User: The target is an HTH arsR-type domain-containing protein from Pseudomonadota: MQIDLLQANARAASALLKSLANPDRLLLLCQLVGGERTVTELENLTAIHQPTLSQQLGVLRNEGLVDTRRDGKWMYYRVAREEVLILLDALHGIYCKTAPGPGPAA
The starting antibody Fv, numbered sequentially along each chain, is: VH: EVQLVQSGAEVKKPGESLKISCKGSGYKTFHQNIAWVRQMPGKGLEWMGMISRWNGETRYSPSFQGQVTISADKSITTAYLQWSSLKASDTAMYYCARYLILSDRYKMYWGQGTLVTVSS VL: DIVMTQTPLSSPVTLGQPASISCRSSQSLLYENGYNDLSWLQQRPGQPPRLLIYKASTRASGVPDRFSGSGAGTDFTLKISRVEAEDVGVYYCMQIYAPPFTFGGGTKVEIK

Folding the sequences together gives this model.
């Protein structure tokens, strides 16, 4: 592999890891692995309250890691990219390997 | 390679219980869901619900909520569809499917189906 | 629940001629990212369903280019440019925009 490709890949991987290197964002993504959730559901599941919740969801959305849909006043979030799920699977395997099932590490 | 193998055909009487299975092989990740889909004889497809391999959470179509139970073994490699009391109208082909639906990736794999016949 | 209405119910077609299948949803399937969460499935006789098209117009791996999807919002079309014998079966649209996921009623394509 040419060094220019390796450098570009390293920058892309670093950017993704930086996006995940926040406990609140990591918790939010973990709750979205199984499917979409509303803002209210995410608040209840993570105990991350406004305005921090909207700020962290905004970061994920702006970086293209989640997608949104609106249904009336409800905003739904879902994971947009598989590499996020692959990294969460790896983290799950590291921190939760002896207790599989409901309740991933966050 | 992901494969879904369903349990064999069932012939039951009304009022009996039943639990059918969908075993996945080749799983290397926890982030894909397992859904159940009904196809009544000569009819179309109906999404019944799903179970998350990530955390075991279930979601049901309103039409099937309270009518069936979706569950899995503790590793969530085998999903189950269960009736406590079968009716003749439960006669159908039941498929399991593994989904991943993302903006950058779409995967869908289907089991071979389990024919359930409920008759007196 | 999002209602999916498919027409026609049956499409008898001469070999080599085109087929066109319409699907209408009760609400827009357009996600904020600009994609429509509409899929087309093929079910050959005696077989499980198989994915043909996702995101309204993207062919799944291994699907011949005679299959094409189009449409946006609430109105979607699957076209088969030249029907072959192996294309006999029932075709379903499916929305994956919002749970519960729902299917159209199906369109049977058969050779006349």
């Amino acid at each position: 592999m040419q060094i220019d490709l390796l450098q570009a890949n390293a920058r892309a991987a670093s950017a993704l890891l930086k996006s995940l290197a926040n406990p609140d964002r990591l918790l939010l993504l973990c709750q979205l692995v199984g499917g979409e959730r509303t803002v209210t559901e995410l608040e209840n599941l993570t105990a991350i309250h406004q305005p921090t919740l909207s700020q962290q969801l905004g970061v994920l959305r702006n970086e293209g890691l989640v997608d949104t849909r609106r249904d009336g006043k409800w905003m739904y979030y879902r994971v947009a990219r598989e590499e996020v799920l692959i990294l969460l699977d790896a983290l799950h395997g590291i921190y939760c390997k002896t207790a599989p099932g409901p309740g991933p590490a966050a | 390679e992901v494969q879904l193998v369903q349990s064999g055909a069932e012939v039951k009487k009304p009022g009996e219980s039943l639990k059918i299975s969908c075993k996945g092989s080749g799983y290397k990740t926890f982030h894909q869901n397992i859904a159940w889909v009904r196809q009544m004889p000569g009819k179309g497809l109906e999404w019944m619900g799903m179970i998350s391999r990530w955390n075991g959470e279930t979601r049901y179509s309103p039409s099937f909520q309270g009518q069936v139970t979706i569950s899995a073994d503790k590793s969530i490699t085998t999903a189950y569809l269960q009736w406590s009391s079968l009716k003749a109208s439960d006669t159908a082909m039941y498929y399991c499917a593994r989904y991943l639906i993302l903006s950058d990736r779409y995967k869908m794999y289907w089991g071979q189906g389990t024919l359930v016949t409920v008759s007196s | 629940d999002i209602v999916m209405t498919q027409t026609p119910l049956s499409s008898p077609v001469t070999l080599g001629q085109p087929a066109s299948i319409s699907c209408r949803s009760s609400q827009s399937l357009l996600y904020e990212n600009g994609y429509n969460d509409l899929s087309w499935l093929q079910q050959r006789p005696g077989q499980p369903p198989r994915l043909l098209i996702y995101k309204a117009s993207t062919r799944a791996s291994g699907v011949p280019d005679r299959f094409s999807g189009s449409g946006a919002g609430t109105d979607f079309t699957l076209k088969i440019s030249r029907v072959e014998a192996e294309d006999v079966g029932v075709y379903y649209c499916m929305q994956i925009y919002a749970p519960p996921f729902t299917f159209g009623g199906g369109t049977k394509v058969e050779i006349k």

Expert: All structures and binding effects here are evaluated in silico, not measured.

User: With H: and L: marking the binder's heavy and light chains, and target residues unprefixed, should the H:S52R, L:Y31A variant bind worse than the starting baseline?

Expert: Yes, it is predicted to bind worse. Alanine gives up the tyrosine's packing against D67, T68, R69 and R78. H:R52 gains a hydrogen bond to the V33 backbone but sits near the positive R37, so either replacement could be costly.

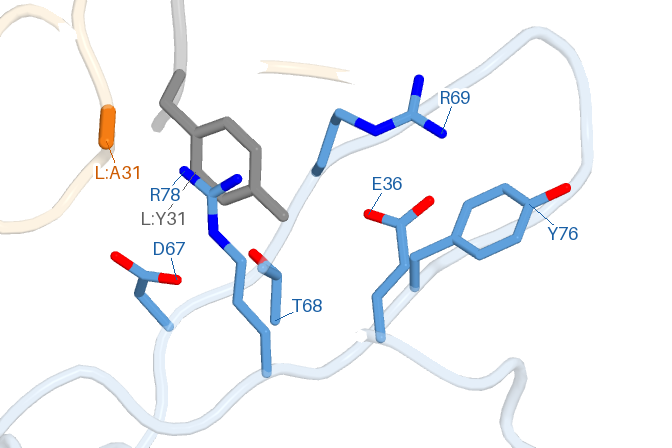
L:Y31A is shown near D67, T68, R69 and R78, with the old side chain gray, the new one orange and target residues blue. The close-ups each come from a single predicted structure, whose polar contacts are dashed; the text counts only contacts that most of the models share.

User: Assume H:E57R and L:Y31N are introduced. Is binding predicted to drop?

Expert: Yes, it is predicted to drop sharply. No reliable pose emerges, so the new contacts are unknown. Plausibly, reversing the charge that pairs with R37 and removing the aromatic ring both hurt.

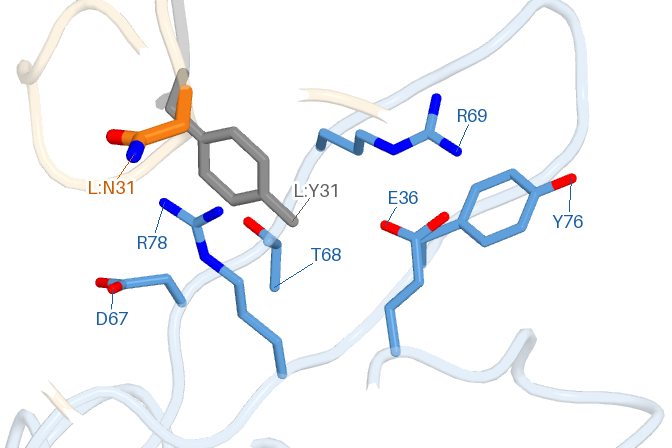
L:Y31N is laid onto the earlier pose beside D67, R69 and R78.

User: Is the variant with H:H31I, H:W54N, H:L102Y and H:S103H a weaker or stronger partner?

Expert: Much weaker, the prediction suggests. H:W54 lies against C30, V33, L88, D89 and H92, whereas asparagine keeps only V33. H:I31 loses the hydrogen bonds to E82 and D89, and H:Y102 loses most of leucine's packing, though H:H103 still reaches A80.

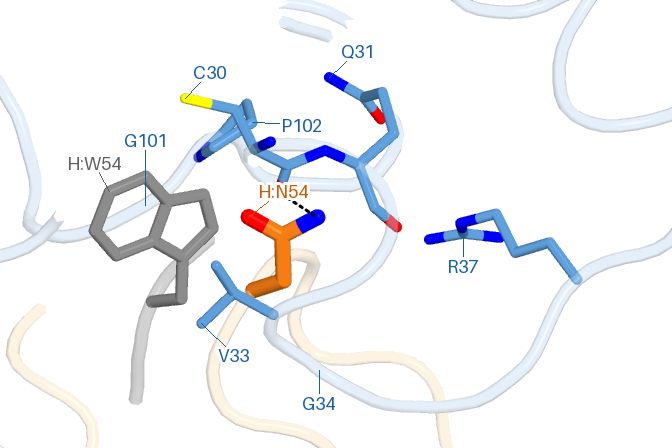
H:W54N is shown with C30, V33 and G34.

User: Should H:E57D with L:A98S bind worse than the baseline?

Expert: Yes, worse binding is expected. Aspartate keeps the R37 salt bridge, and L:98 stays peripheral. Hydrogen bonds from H:H31 to E82 and H:N33 to G34 disappear, but the local contacts do not explain why.

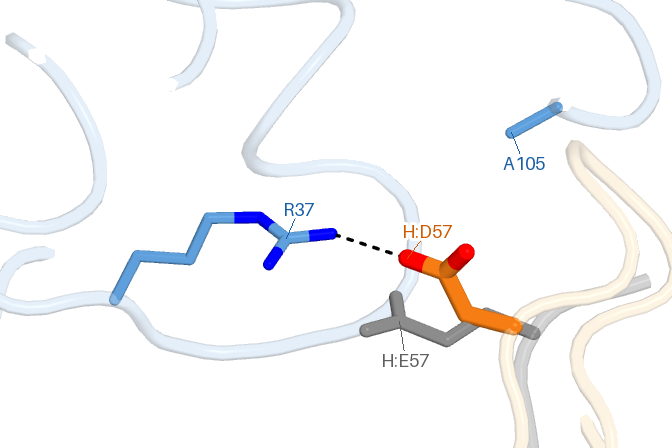
H:E57D is shown beside R37.

User: With H:N55G and L:Y31G, is binding predicted to fall?

Expert: Yes, a steep fall is predicted, with no dependable pose. H:N55 only grazes the target, while L:Y31 covers D67 to R69 and R78. Glycines remove that packing and may loosen both loops.

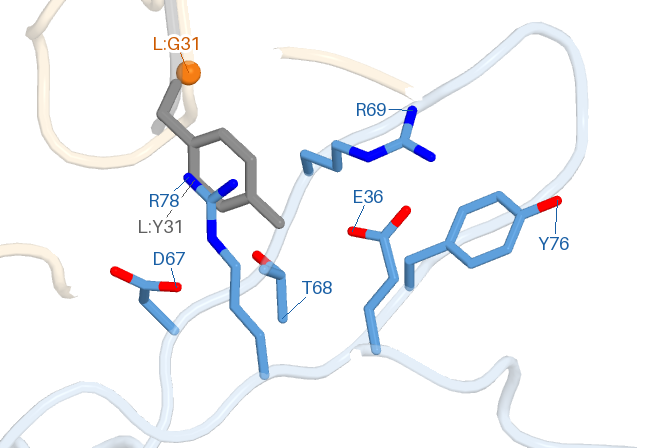
L:Y31G is shown near D67, T68, R69 and R78.

User: Do H:T29G and H:H31Y make a weaker or stronger partner?

Expert: Stronger, by prediction, and this becomes the baseline. H:Y31 keeps histidine's hydrogen bond to E82 and spreads its packing from L85 to E82, I86 and D89. Covering more of this helix may outweigh the lost hydrogen bonds and threonine contact at D89.

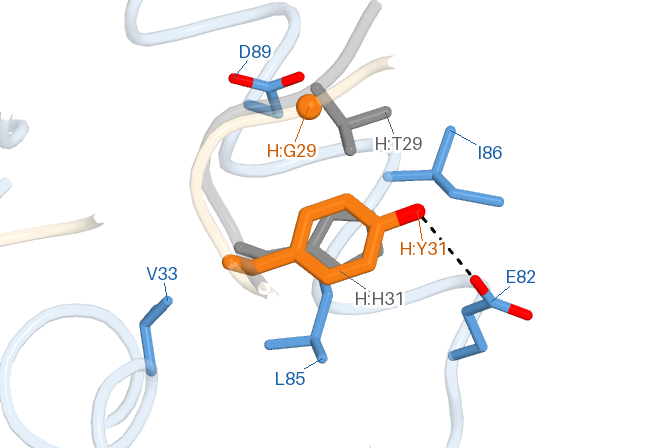
H:H31Y and H:T29G are shown with E82, L85, I86 and D89.

User: Should a variant carrying H:Y31L, H:N55P, H:L102G and H:D104S bind worse?

Expert: Yes, it is predicted to be far worse than the baseline. H:L31 has no stable contact, glycine removes leucine's packing along V79 to E82 and L85, and H:S104 loses the bonds to the A80 and E82 backbone. H:P55 remains marginal.

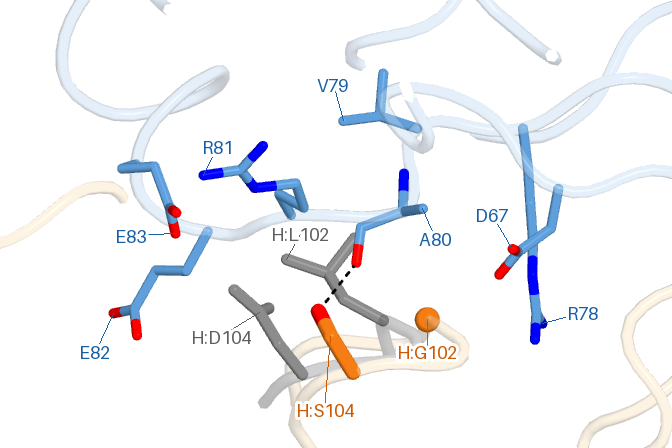
H:L102G and H:D104S are shown along V79 to E83.

User: Suppose H:F30N and L:Y31M are introduced. Does predicted binding drop?

Expert: No, it is predicted to rise, and both replacements join the baseline. Methionine retains packing against R69 and R78, though it covers less than tyrosine. H:N30 trades a G101 contact for a light touch on D89, and H:S103 gains a bond to the A80 backbone. These contacts do not clearly explain the gain.

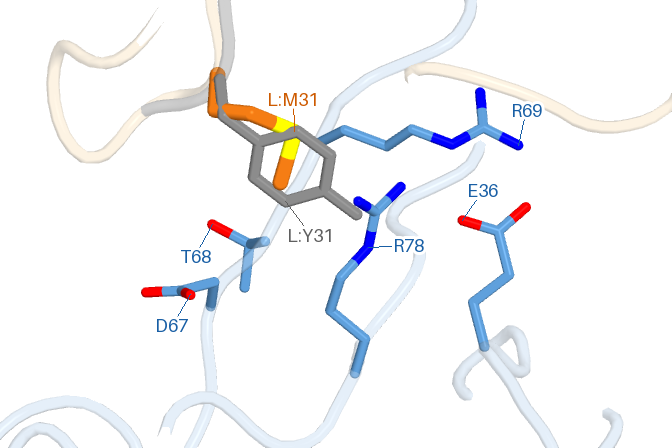
L:Y31M is shown near D67, R69 and R78.

User: Is the H:E57S, H:R105K, H:K107S, L:N33Y variant weaker or stronger?

Expert: Weaker, as modelled. The serines remove salt bridges to R37 and E82, while H:K105 keeps its own to E82. L:Y33 exchanges a D67 hydrogen bond for bonds to the R61 and V66 backbone and extra packing, apparently without making up the loss.

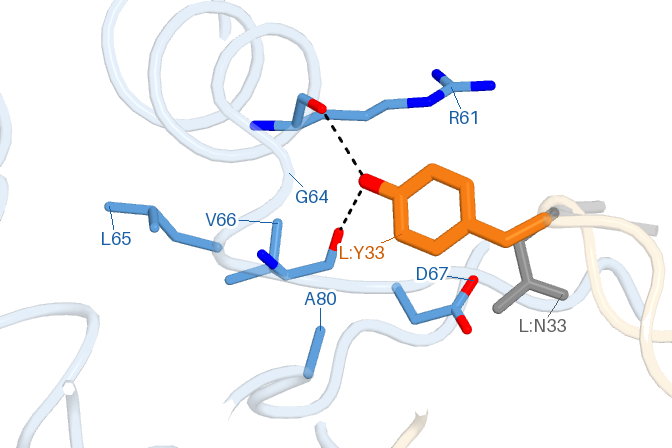
L:N33Y is shown with R61, G64, V66 and D67.

User: Should H:Y31M with H:D104H bind worse than the baseline?

Expert: Yes, much worse in the prediction. The pose shifts, methionine loses tyrosine's hold on the helix, and H:H104 merely brushes R81, without aspartate's bonds to A80 and E82. H:W54 also loses its C30 bond and L88 packing.

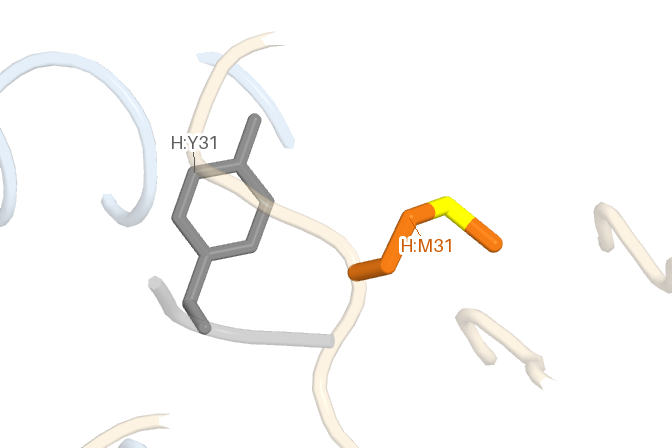
H:Y31M is shown with the old binder laid onto the new pose and no target residue close enough to draw.

User: Assume H:K107R and L:E32Q are made. Is binding predicted to drop?

Expert: No, it is predicted to stay level, so the baseline stands. Arginine preserves the E82 salt bridge. Glutamine loses one T68 hydrogen bond but keeps the packing and backbone pairing, which need no negative charge.

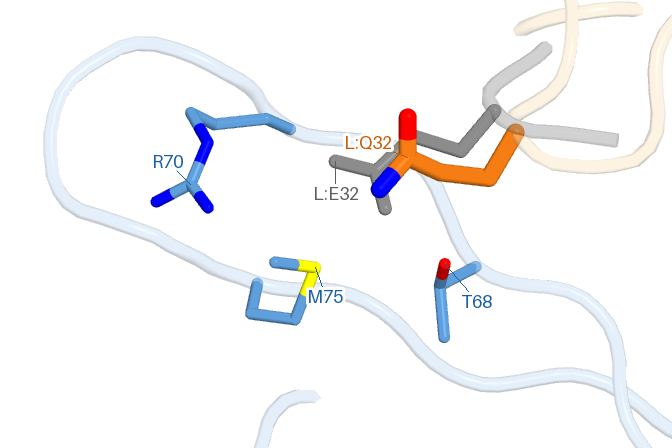
L:E32Q is shown with T68, R70 and M75.

User: Do H:N33D, H:L100Y, H:L102P and L:Y97F give a weaker or stronger partner?

Expert: A weaker one, computationally. H:Y100 and H:P102 keep their predecessors' contacts, but L:F97 loses a backbone bond to R78 and H:D33 loses the bond to G34. Unlike asparagine, aspartate cannot donate a hydrogen bond to a backbone carbonyl, which may contribute.

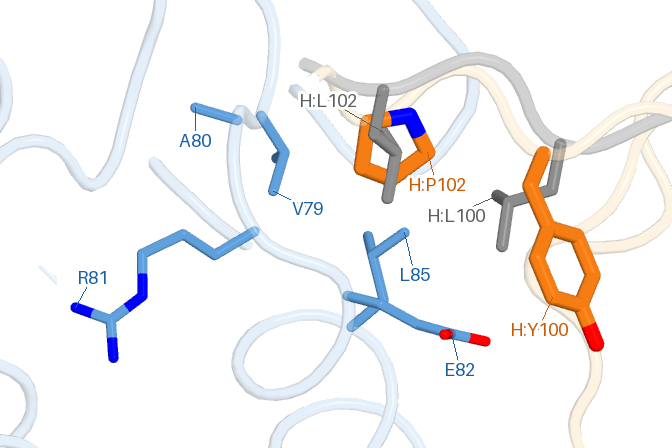
H:L102P and H:L100Y are shown near A80, R81, E82 and L85.

User: Should the reversions H:G29T and L:M31Y bind worse?

Expert: No, predicted binding is about the same, and the baseline is unchanged. Threonine, like glycine, only skims D89, while tyrosine regains D67 and T68. This hints that the earlier gains owe more to H:Y31 and H:N30.

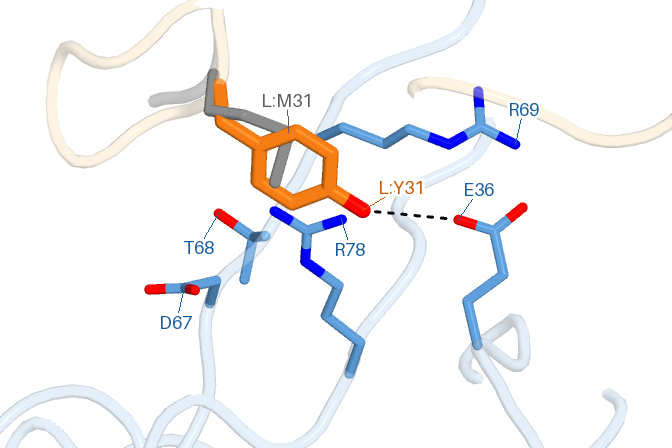
L:M31Y is shown beside D67, T68, R69 and R78.

User: If H:Y31N and H:R59G are introduced, is binding predicted to drop?

Expert: Yes, a large drop is predicted. Asparagine keeps only L85 of tyrosine's helix contacts, and glycine removes arginine's bond to the E36 backbone. Bonds to C30 and G34 also vanish, suggesting a wider disturbance.

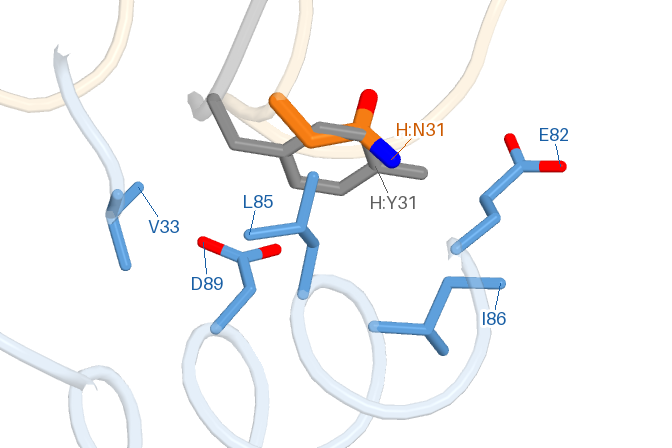
H:Y31N is shown with E82, L85, I86 and D89.

User: Is H:R105K with L:P99H a weaker or stronger partner?

Expert: Apparently neither, by prediction, so the baseline stays. Lysine reproduces arginine's packing and salt bridge at E82, suggesting that either positive side chain serves. L:99 has little contact in either form.

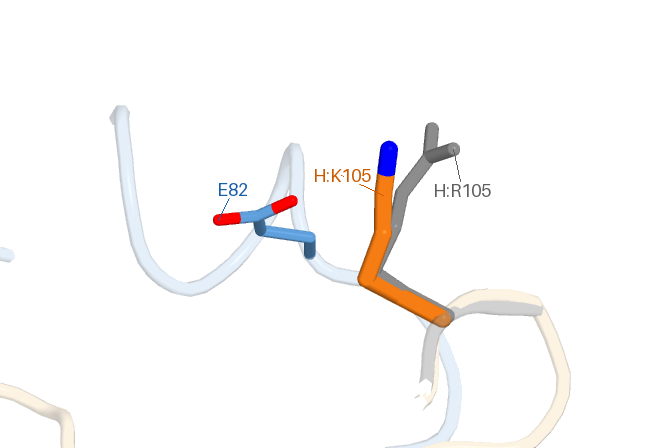
H:R105K is shown beside E82.

User: Should H:D104Y with L:Y97F bind worse than the baseline?

Expert: Yes, it is expected to bind worse. Tyrosine rests against A80 and R81 but loses aspartate's bonds to the A80 and E82 backbone, which may matter more than relieving repulsion from E83. L:F97 again loses its R78 bond, so the cause is not isolated.

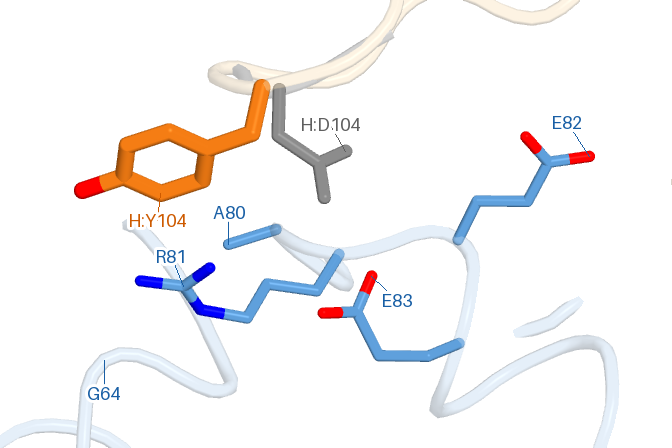
H:D104Y is shown along A80 to E83.

User: Assume H:Q32Y, H:G56L, H:S103R and L:N33S are introduced. Is binding predicted to drop?

Expert: No, it is predicted to rise, making this the baseline. H:R103 keeps serine's backbone pairing with A80 and adds a D67 salt bridge and a bond to the G64 backbone. L:S33 still bonds to D67, H:Y32 grazes E82, and H:L56 makes no lasting contact. Arginine's reach and charge offer a plausible explanation, but the four replacements come together.

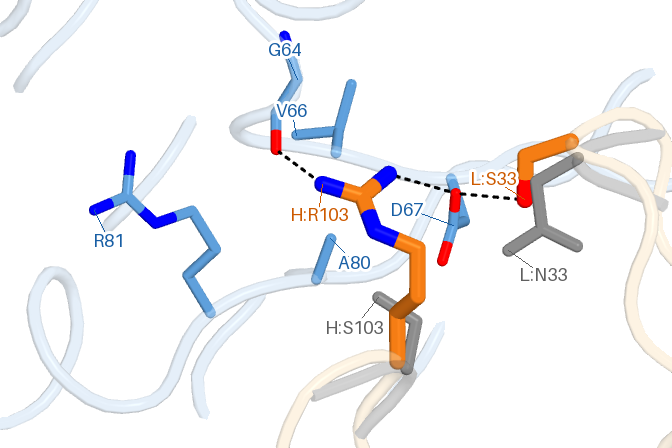
H:S103R and L:N33S are shown with G64, D67 and A80.

User: Which design is best overall?

Expert: The one carrying H:T29G, H:F30N, H:H31Y, H:Q32Y, H:G56L, H:S103R, L:Y31M and L:N33S, which has a confidently modelled interface and is predicted to bind far better than the start: VH: EVQLVQSGAEVKKPGESLKISCKGSGYKGNYYNIAWVRQMPGKGLEWMGMISRWNLETRYSPSFQGQVTISADKSITTAYLQWSSLKASDTAMYYCARYLILRDRYKMYWGQGTLVTVSS VL: DIVMTQTPLSSPVTLGQPASISCRSSQSLLMESGYNDLSWLQQRPGQPPRLLIYKASTRASGVPDRFSGSGAGTDFTLKISRVEAEDVGVYYCMQIYAPPFTFGGGTKVEIK

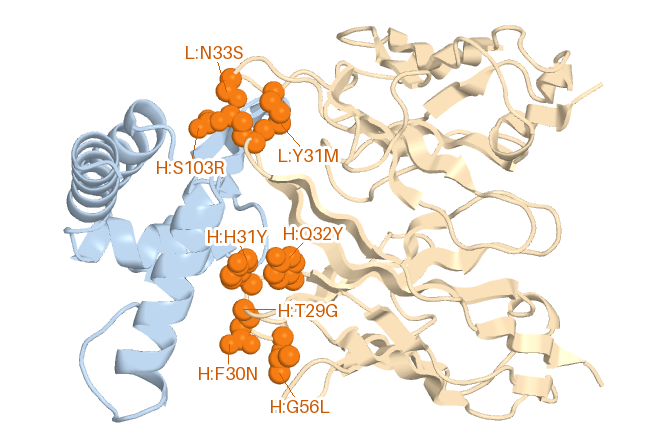
The final complex shows the target in pale blue, the binder in pale orange and side chains that differ from the start as orange spheres.

User: What does this target want from a binder?

Expert: The predictions favor aromatic rings on its helices: tyrosine at H:31 across E82, L85, I86 and D89, and tryptophan at H:54 against V33, L88 and H92. In the third heavy loop, they favor leucine at H:102 for packing, arginine at H:103 for D67, aspartate at H:104 for backbone hydrogen bonds, and lysine or arginine at H:105 and H:107 for E82. Elsewhere, the preferred designs keep H:N33 bonded to G34, H:E57 paired with R37, and methionine or tyrosine at L:31 over R69 and R78.

They disfavor small residues at L:31, nonaromatic ones at H:31, bulky rings at H:104, and removing the salt bridges to R37 and E82. Because every variant combines replacements, each of these preferences remains an inference.